# Side-chain substitutions in a minibinder against MraZ

The target was the transcriptional regulator MraZ from Verrucomicrobiota.

Target sequence: MPGLVVKADSMSPFMGEYRHRLEQNRVTLPGRWRQATTTKAFVLALWPVGVDQHLLALPPGWWAKLLSKTSEGELTDDELAATERVLGGSVAWVELDNAGRLALPEHMVSRAGIAGEVVLVGRLDKFELWEPQRYAEVLQESRKIASSVLKRLKI

Starting binder sequence: SEEEEDNEAKAGLLIIAVVLSIRLKKRGLEKEAEEVIEVVVKAMEEGKSANEIGKALFKILEKVM

In silico complex, binder last:
């Protein structure tokens, strides 16, 4: 595997789907994800904004890209203030502990509907955390949409 | 706990950094806006404390005041 070792600068470190039990609101990241990144922290967000259907975990590279593009800036002062208010209640700074676990803030876990078990879903450059039943329902709908897209692309 | 308080402070500093970056870009200060983003990214990569993040952001603010 020498020429295929995933390095700290991997472009798509988060692949796969993993089920874990939360232990004191902590969840272990898969070893493959931890090997693919050197970050010690993620920004955790309730997502979609205002819906709180799941949690979204954003590594530094993704977050830096988002921040650099938000100020192409057609936001009015009122729109910025509204966004600040929502972000203040909807994001958190979370860090990996020595065991490779993320400590999830209880209020965010509760608002995302996560109680005992969580599904970690890779989205290539970011990942999601879901209540398992809710994810199963969304995945069924996602499969229908993806099938339609692939048919349009002739495959 | 002190860890929880530090992380809450970092979340607040993240929001401040986002707002500051946007406002600096609106003023045409793109280099300084990028420096603000770099403080956040470096803190995430290296595990900086809230105090370290705040000091770094304050140095940028001093340059643009």
């Amino acid at each position: 595997m020498p020429g295929l070792v995933v390095k700290a600068d991997s472009m798509s470190p988060f692949m796969g789907e993993y089920r874990h039990r939360l232990e004191q609101n902590r969840v272990t990241l898969p070893g493959r994800w931890r090997q693919a990144t050197t970050t010690k922290a993620f920004v955790l967000a309730l997502w979609p904004v205002g819906v709180d259907q799941h949690l979204l975990a954003l590594p530094p590279g993704w977050w830096a890209k988002l921040l650099s593009k938000t100020s192409e800036g057609e936001l009015t002062d009122d729109e910025l203030a509204a966004t600040e208010r929502v972000l203040g209640g909807s994001v958190a700074w979370v860090e990996l502990d020595n065991a490779g676990r993320l400590a999830l803030p209880e209020h965010m876990v509760s608002r995302a509907g996560i109680a005992g078990e969580v599904v970690l879903v890779g989205r290539l450059d970011k990942f999601e955390l879901w209540e398992p039943q809710r994810y199963a329902e969304v995945l069924q709908e996602s499969r229908k949409i993806a099938s339609s897209v692939l048919k349009r692309l002739k495959i | 706990s002190e860890e929880e308080e530090d992380n809450e402070a970092k979340a607040g500093l993240l929001i401040i950094a986002v707002v500051l970056s946007i406002r600096l870009k609106k003023r045409g200060l793109e280099k300084e806006a990028e420096e603000v983003i770099e403080v956040v990214v470096k803190a995430m990569e290296e595990g900086k404390s809230a105090n370290e993040i705040g000091k770094a952001l304050f140095k940028i603010l001093e340059k643009v005041m």

All structures and effects reported here were predicted from a structural model and remain unverified by experiment.

## 1. L14K and V41M

The first candidate, L14K with V41M, gave a predicted loss and could not be placed reliably on the target. In the parent sequence, L14 of helix 1 lay against target V43 and W63, and V41 of helix 2 against target A64. Burying a charge at position 14 may have been costly, although the two substitutions were not separated.

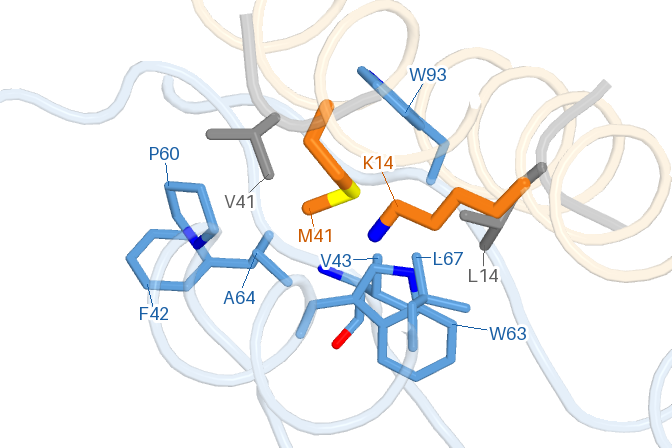
V41M and L14K laid onto the earlier pose near target V43, W63 and A64, with old side chains gray, new ones orange and target residues blue. In every panel, a dashed line is a polar contact in that particular model; the description keeps to bonds found in a majority of the models.

## 2. D6E and V18I

A predicted loss followed D6E and V18I, both in helix 1. Binder D6 had made no stable contact, while V18 had touched target L67. The candidate had no well-defined pose, so contacts could not explain the result.

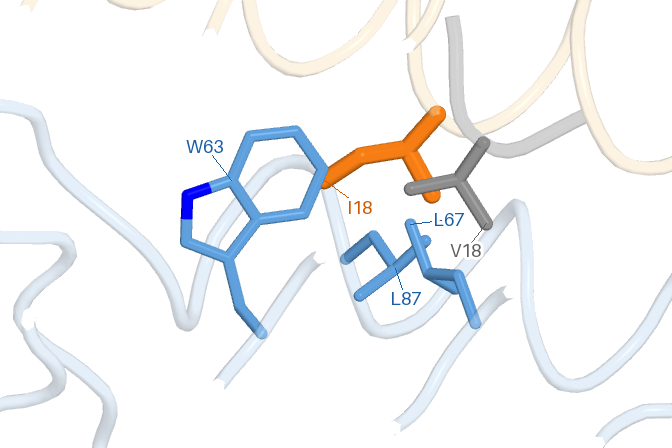
V18I with target W63, L67 and L87.

## 3. V41K and E46V

V41K with E46V left the prediction essentially unchanged, and neither was retained. Binder K41 rested on target P60 instead of A64, while position 46 only grazed target K40 before and after. Both helix 2 sites appeared tolerant.

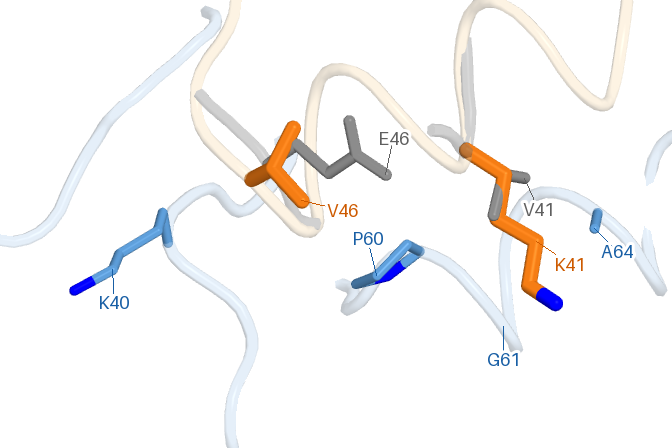
V41K and E46V with target K40, P60 and A64.

## 4. V19F

V19F produced a large predicted gain and became the parent sequence. The valine in helix 1 had touched target E84, whereas the phenylalanine reached L80, T83 and L87 along the same target helix. The ring probably covered a largely nonpolar patch that valine was too short to fill. Binder N7, A11 and V18 also acquired contacts with target W93, A92 and L66, respectively.

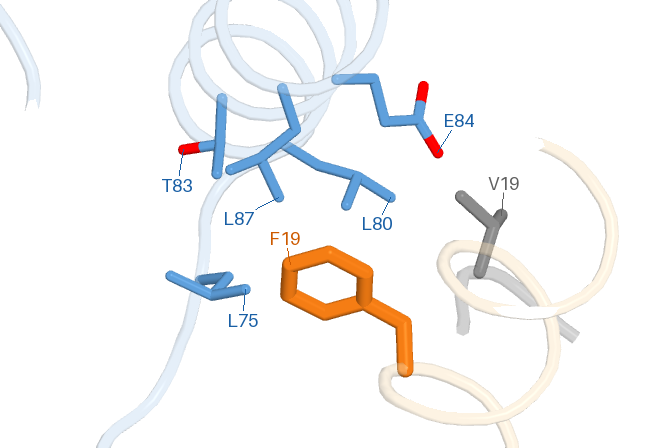
V19F with target L80, T83, E84 and L87.

## 5. M44I

With M44I, a large loss was predicted and the pose became uncertain. Binder M44, in helix 2, had nestled among target A41, F42, V43, P59, P60, W63 and W93, its backbone hydrogen-bonded to target T39, K40 and A41. Isoleucine is also hydrophobic, but its shorter, β-branched side chain presumably could not follow the same pocket.

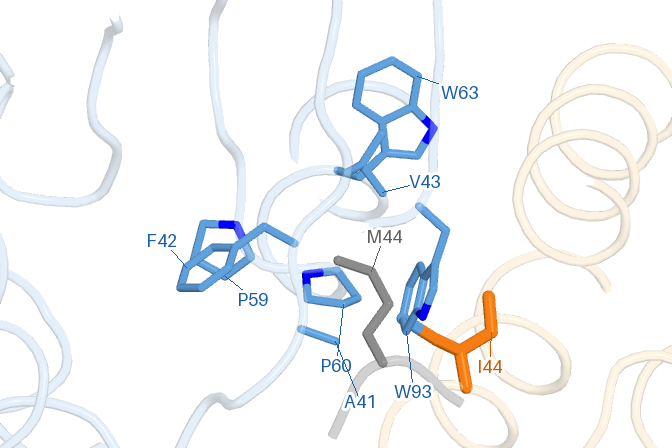
M44I with target A41, V43, P60, W63 and W93.

## 6. I37V

Shortening a helix 2 side chain through I37V caused a large predicted loss. Either residue touched target L67, but binder V41 lost its contact with target A64. Looser seating of the helix was plausible, though this modest change hardly explained the size of the effect.

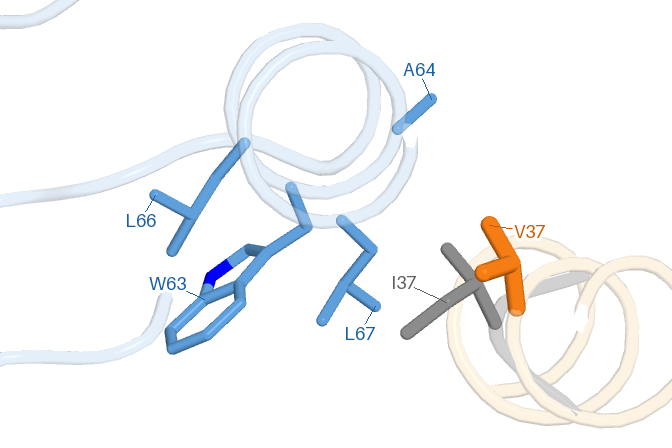
I37V with target W63, A64, L66 and L67.

## 7. E45L and E46M

E45L with E46M also incurred a large predicted loss, leaving no dependable pose. Binder E45 had leaned on target P60, and E46 had only brushed target K40. Removing neighbouring negative charges near that lysine may have mattered, but the cause remained unresolved.

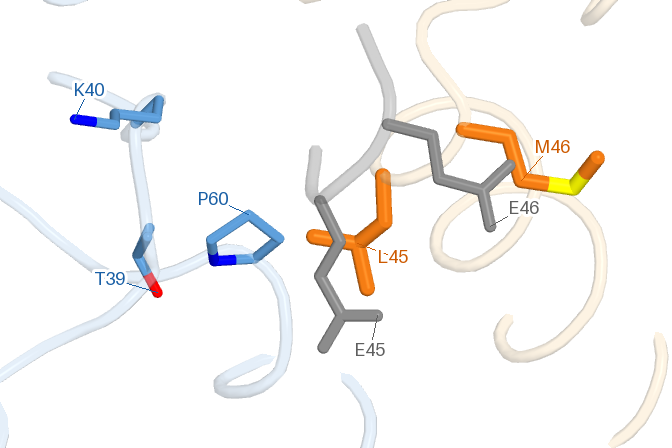
E45L and E46M with target T39, K40 and P60.

## 8. I15K and K25Y

The helix 1 substitutions I15K and K25Y resulted in a large predicted loss. Binder K15 kept the isoleucine's contact with target L87 and hydrogen-bonded to its backbone. Y25 exchanged the lysine's packing and backbone hydrogen bond at target L67 for contacts with T70, S71 and G73, including a hydrogen bond to the G73 backbone. Meanwhile, binder F19 lost target T83 and L87, and V18 lost target L66. The new polar contacts apparently did not compensate for the disrupted packing.

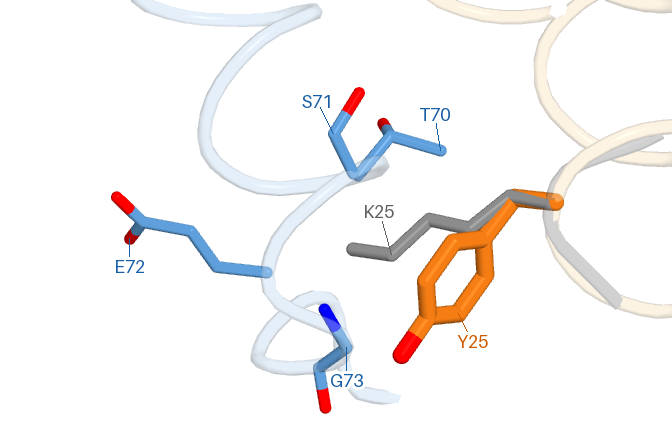
K25Y with target T70, S71, E72 and G73, the old binder laid onto the new pose.

## 9. L14A and E38Q

L14A with E38Q yielded a predicted gain, and both entered the parent sequence. Binder A14 retained target W63 but no longer reached V43. In helix 2, Q38 lightly touched target A64, where glutamate had made no lasting contact. Binder A11, S21 and V40 gained target V91, L67 and W63, respectively, although M44 lost its backbone bond to target T39. The smaller residue may have let the helices settle closer, but its contribution was not isolated.

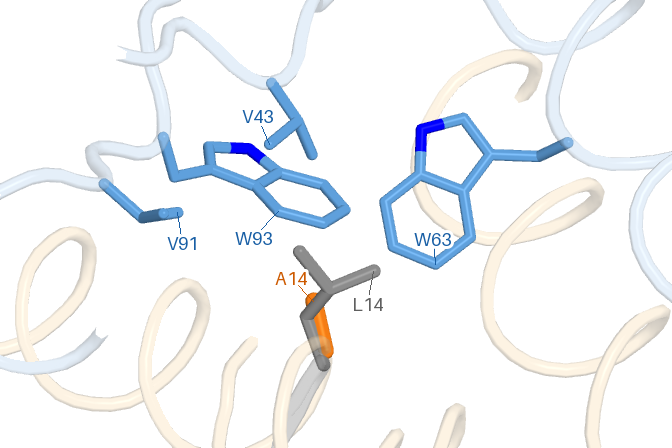
L14A with target V43, W63, V91 and W93.

## 10. N7L

N7L was predicted to be neutral and was set aside. This helix 1 position shifted from target W93 to E95, while binder A14 picked up W93. An unfavorable approach between binder E3 and target E95 disappeared, but so did a salt bridge between binder K26 and target E74. These changes may have cancelled.

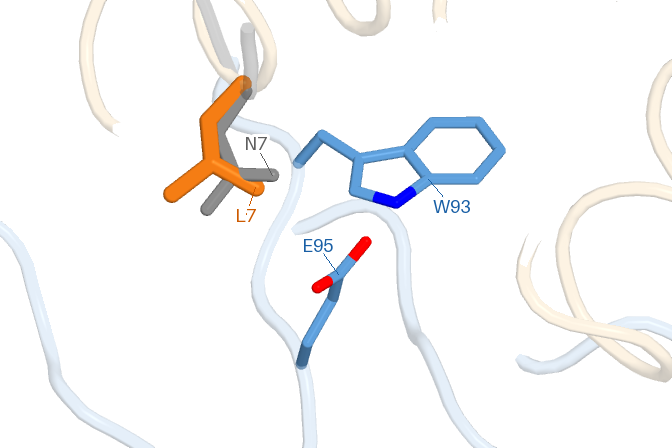
N7L with target W93 and E95.

## 11. E3Y and V18L

A predicted gain came from E3Y with V18L, which became the parent sequence. Early in helix 1, Y3 replaced a like-charge approach to target E95 with a hydrogen bond. Binder L18 touched target W63 and L66, as valine had. Binder A14, F19 and I22 gained target W93, E84 and L80, respectively, while other contacts lapsed, including the salt bridge from binder K26 to target E74. Relief of repulsion and a better-fitting leucine were both possible explanations.

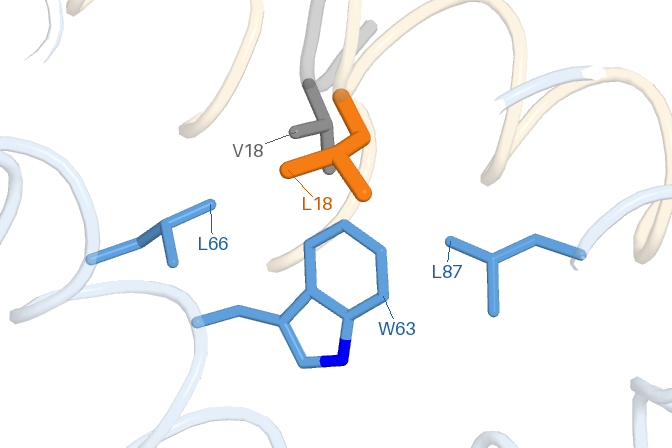
V18L with target W63, L66 and L87.

## 12. E46L

E46L made no appreciable difference to the prediction and was not kept. Like glutamate and valine before it, leucine scarcely met target K40, suggesting that this binder position was peripheral.

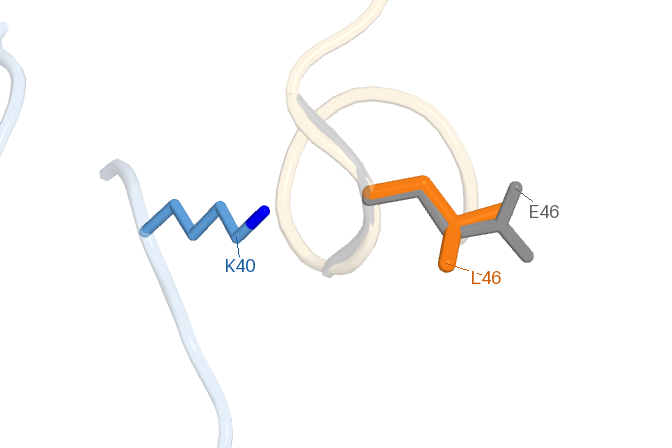
E46L with target K40.

## 13. S21G and M44L

For S21G with M44L, the model predicted a large loss. Binder G21 all but lost the serine's contact with target L67. L44 retained only target W93, giving up the remaining pocket and the backbone bonds to target K40 and A41. The hydrogen bond from binder Y3 to target E95 also vanished. A branched residue again seemed a poor replacement for methionine, although glycine could also have weakened helix 1.

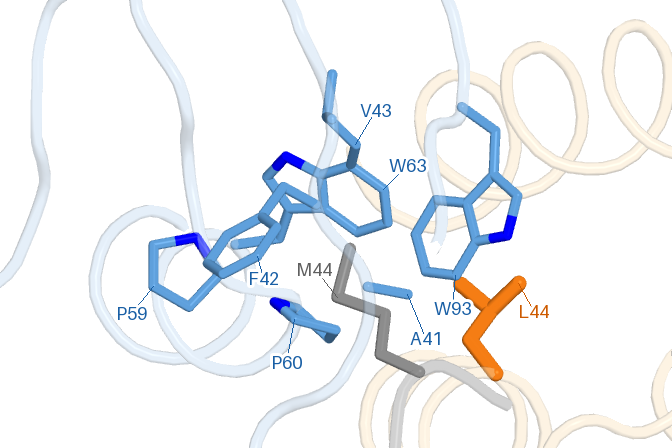
M44L with target A41, V43, P60, W63 and W93.

## 14. A14L and E45H

Combining A14L with E45H led to a predicted loss. Binder L14 regained target V43 at the expense of W93, and H45 kept target P60 while adding a hydrogen bond to T38. However, binder I15 lost target V91, and I22 and R23 lost target L80. This was consistent with a bulky residue at position 14 displacing helix 1, though the histidine could have contributed.

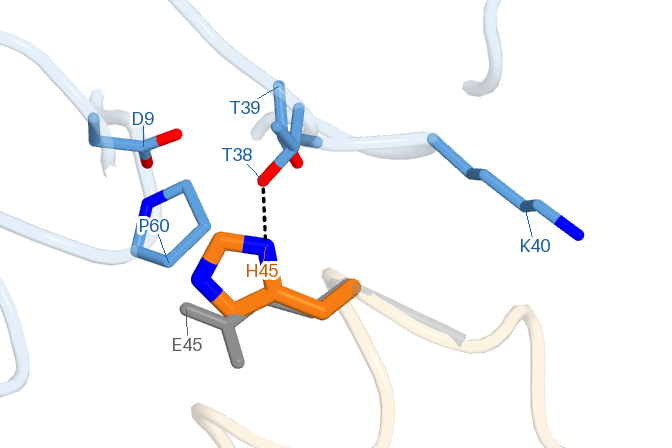
E45H with target T38, T39, K40 and P60.

## 15. R23E and E45L

The prediction stayed about level with R23E and E45L, and the parent sequence was retained. In helix 1, E23 gave up the arginine's packing on target L80 and its salt bridge to E84. Binder L45 touched target T39 as well as P60, and K26 recovered its salt bridge to target E74, perhaps offsetting that cost. E45L was therefore tolerated here, unlike in its earlier pairing with E46M.

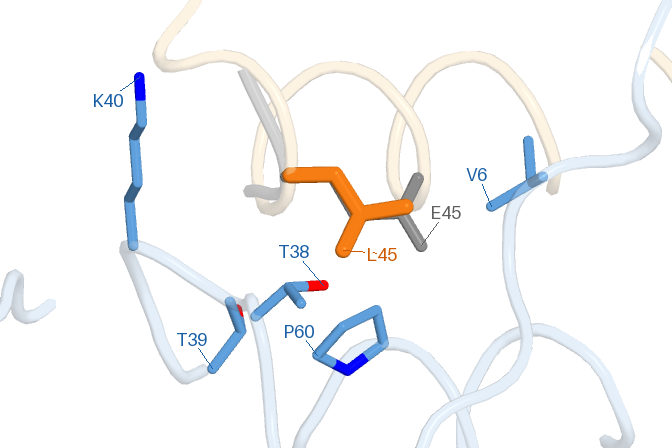
E45L with target T38, T39, K40 and P60.

## 16. V40I and M44E

V40I with M44E brought a large predicted loss and no trustworthy pose. Binder V40, in helix 2, had rested on target W63. Placing a carboxylate in methionine's hydrophobic pocket was the likelier problem, since the other replacements of M44 had also fared poorly.

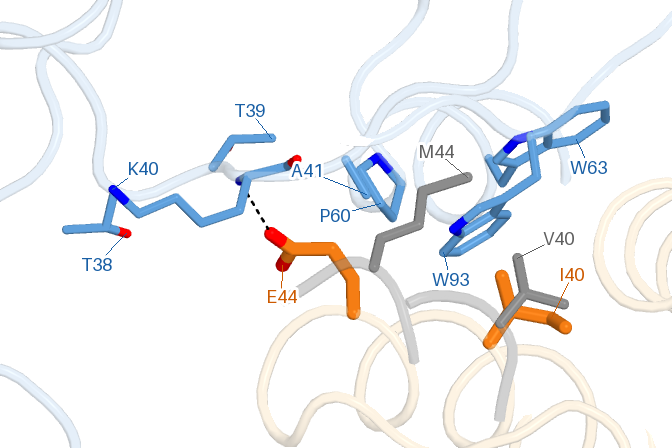
M44E and V40I with target K40, A41, P60, W63 and W93.

## 17. R23F and V40S

A large predicted loss accompanied R23F and V40S. Binder F23 found no consistent partner in place of target L80 and E84, while S40 lost target W63 and only skimmed W93. Binder S21 and I22 also lost target L67 and L80, respectively. Because arginine had been removed in candidate 15 without net cost, the polar residue at position 40 was the stronger suspect, though it was not tested alone.

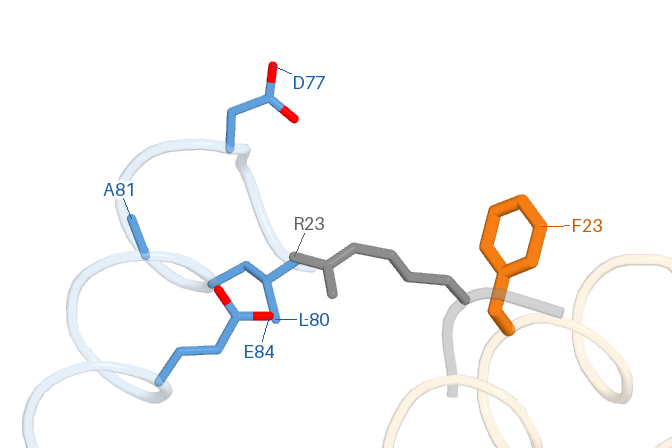
R23F with target D77, L80, A81 and E84.

## The resulting design and the target's preferences

Candidate 11 was the best overall, with a confidently modelled interface and a large predicted gain over the start. It carried E3Y, L14A, V18L, V19F and E38Q.

Final binder sequence: SEYEEDNEAKAGLAIIALFLSIRLKKRGLEKEAEEVIQVVVKAMEEGKSANEIGKALFKILEKVM

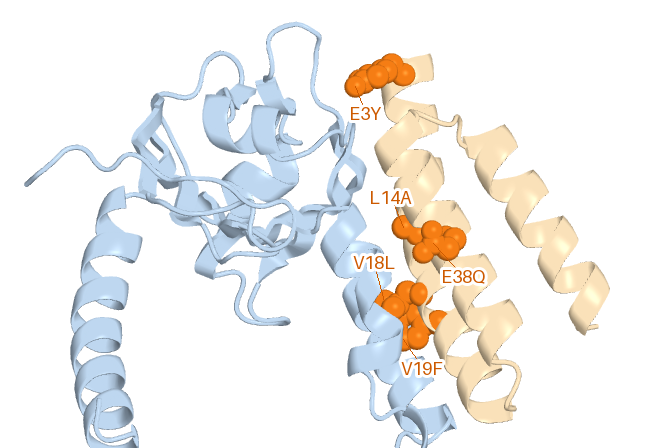
The final complex, with the target pale blue, the binder pale orange and side chains that differ from the start as orange spheres.

The predictions favored a binder built around well-fitted hydrophobic side chains. Single substitutions gave the clearest evidence: phenylalanine at binder position 19 against target L80, T83 and L87; methionine at 44 among target A41, V43, P60, W63 and W93; and isoleucine rather than valine at 37 beside target L67.

Paired substitutions more tentatively favored alanine at binder position 14, leucine at 18 and valine at 40, all around target W63, together with an uncharged hydrogen-bond donor at 3 facing target E95. Binder positions 7, 41 and 46 tolerated some variation.

The model argued for avoiding branched or charged replacements of binder M44 and, less certainly, bulky residues at 14, lysine at 15 and polar residues at 40. Added hydrogen bonds brought no predicted benefit in candidates where the surrounding hydrophobic packing was disturbed.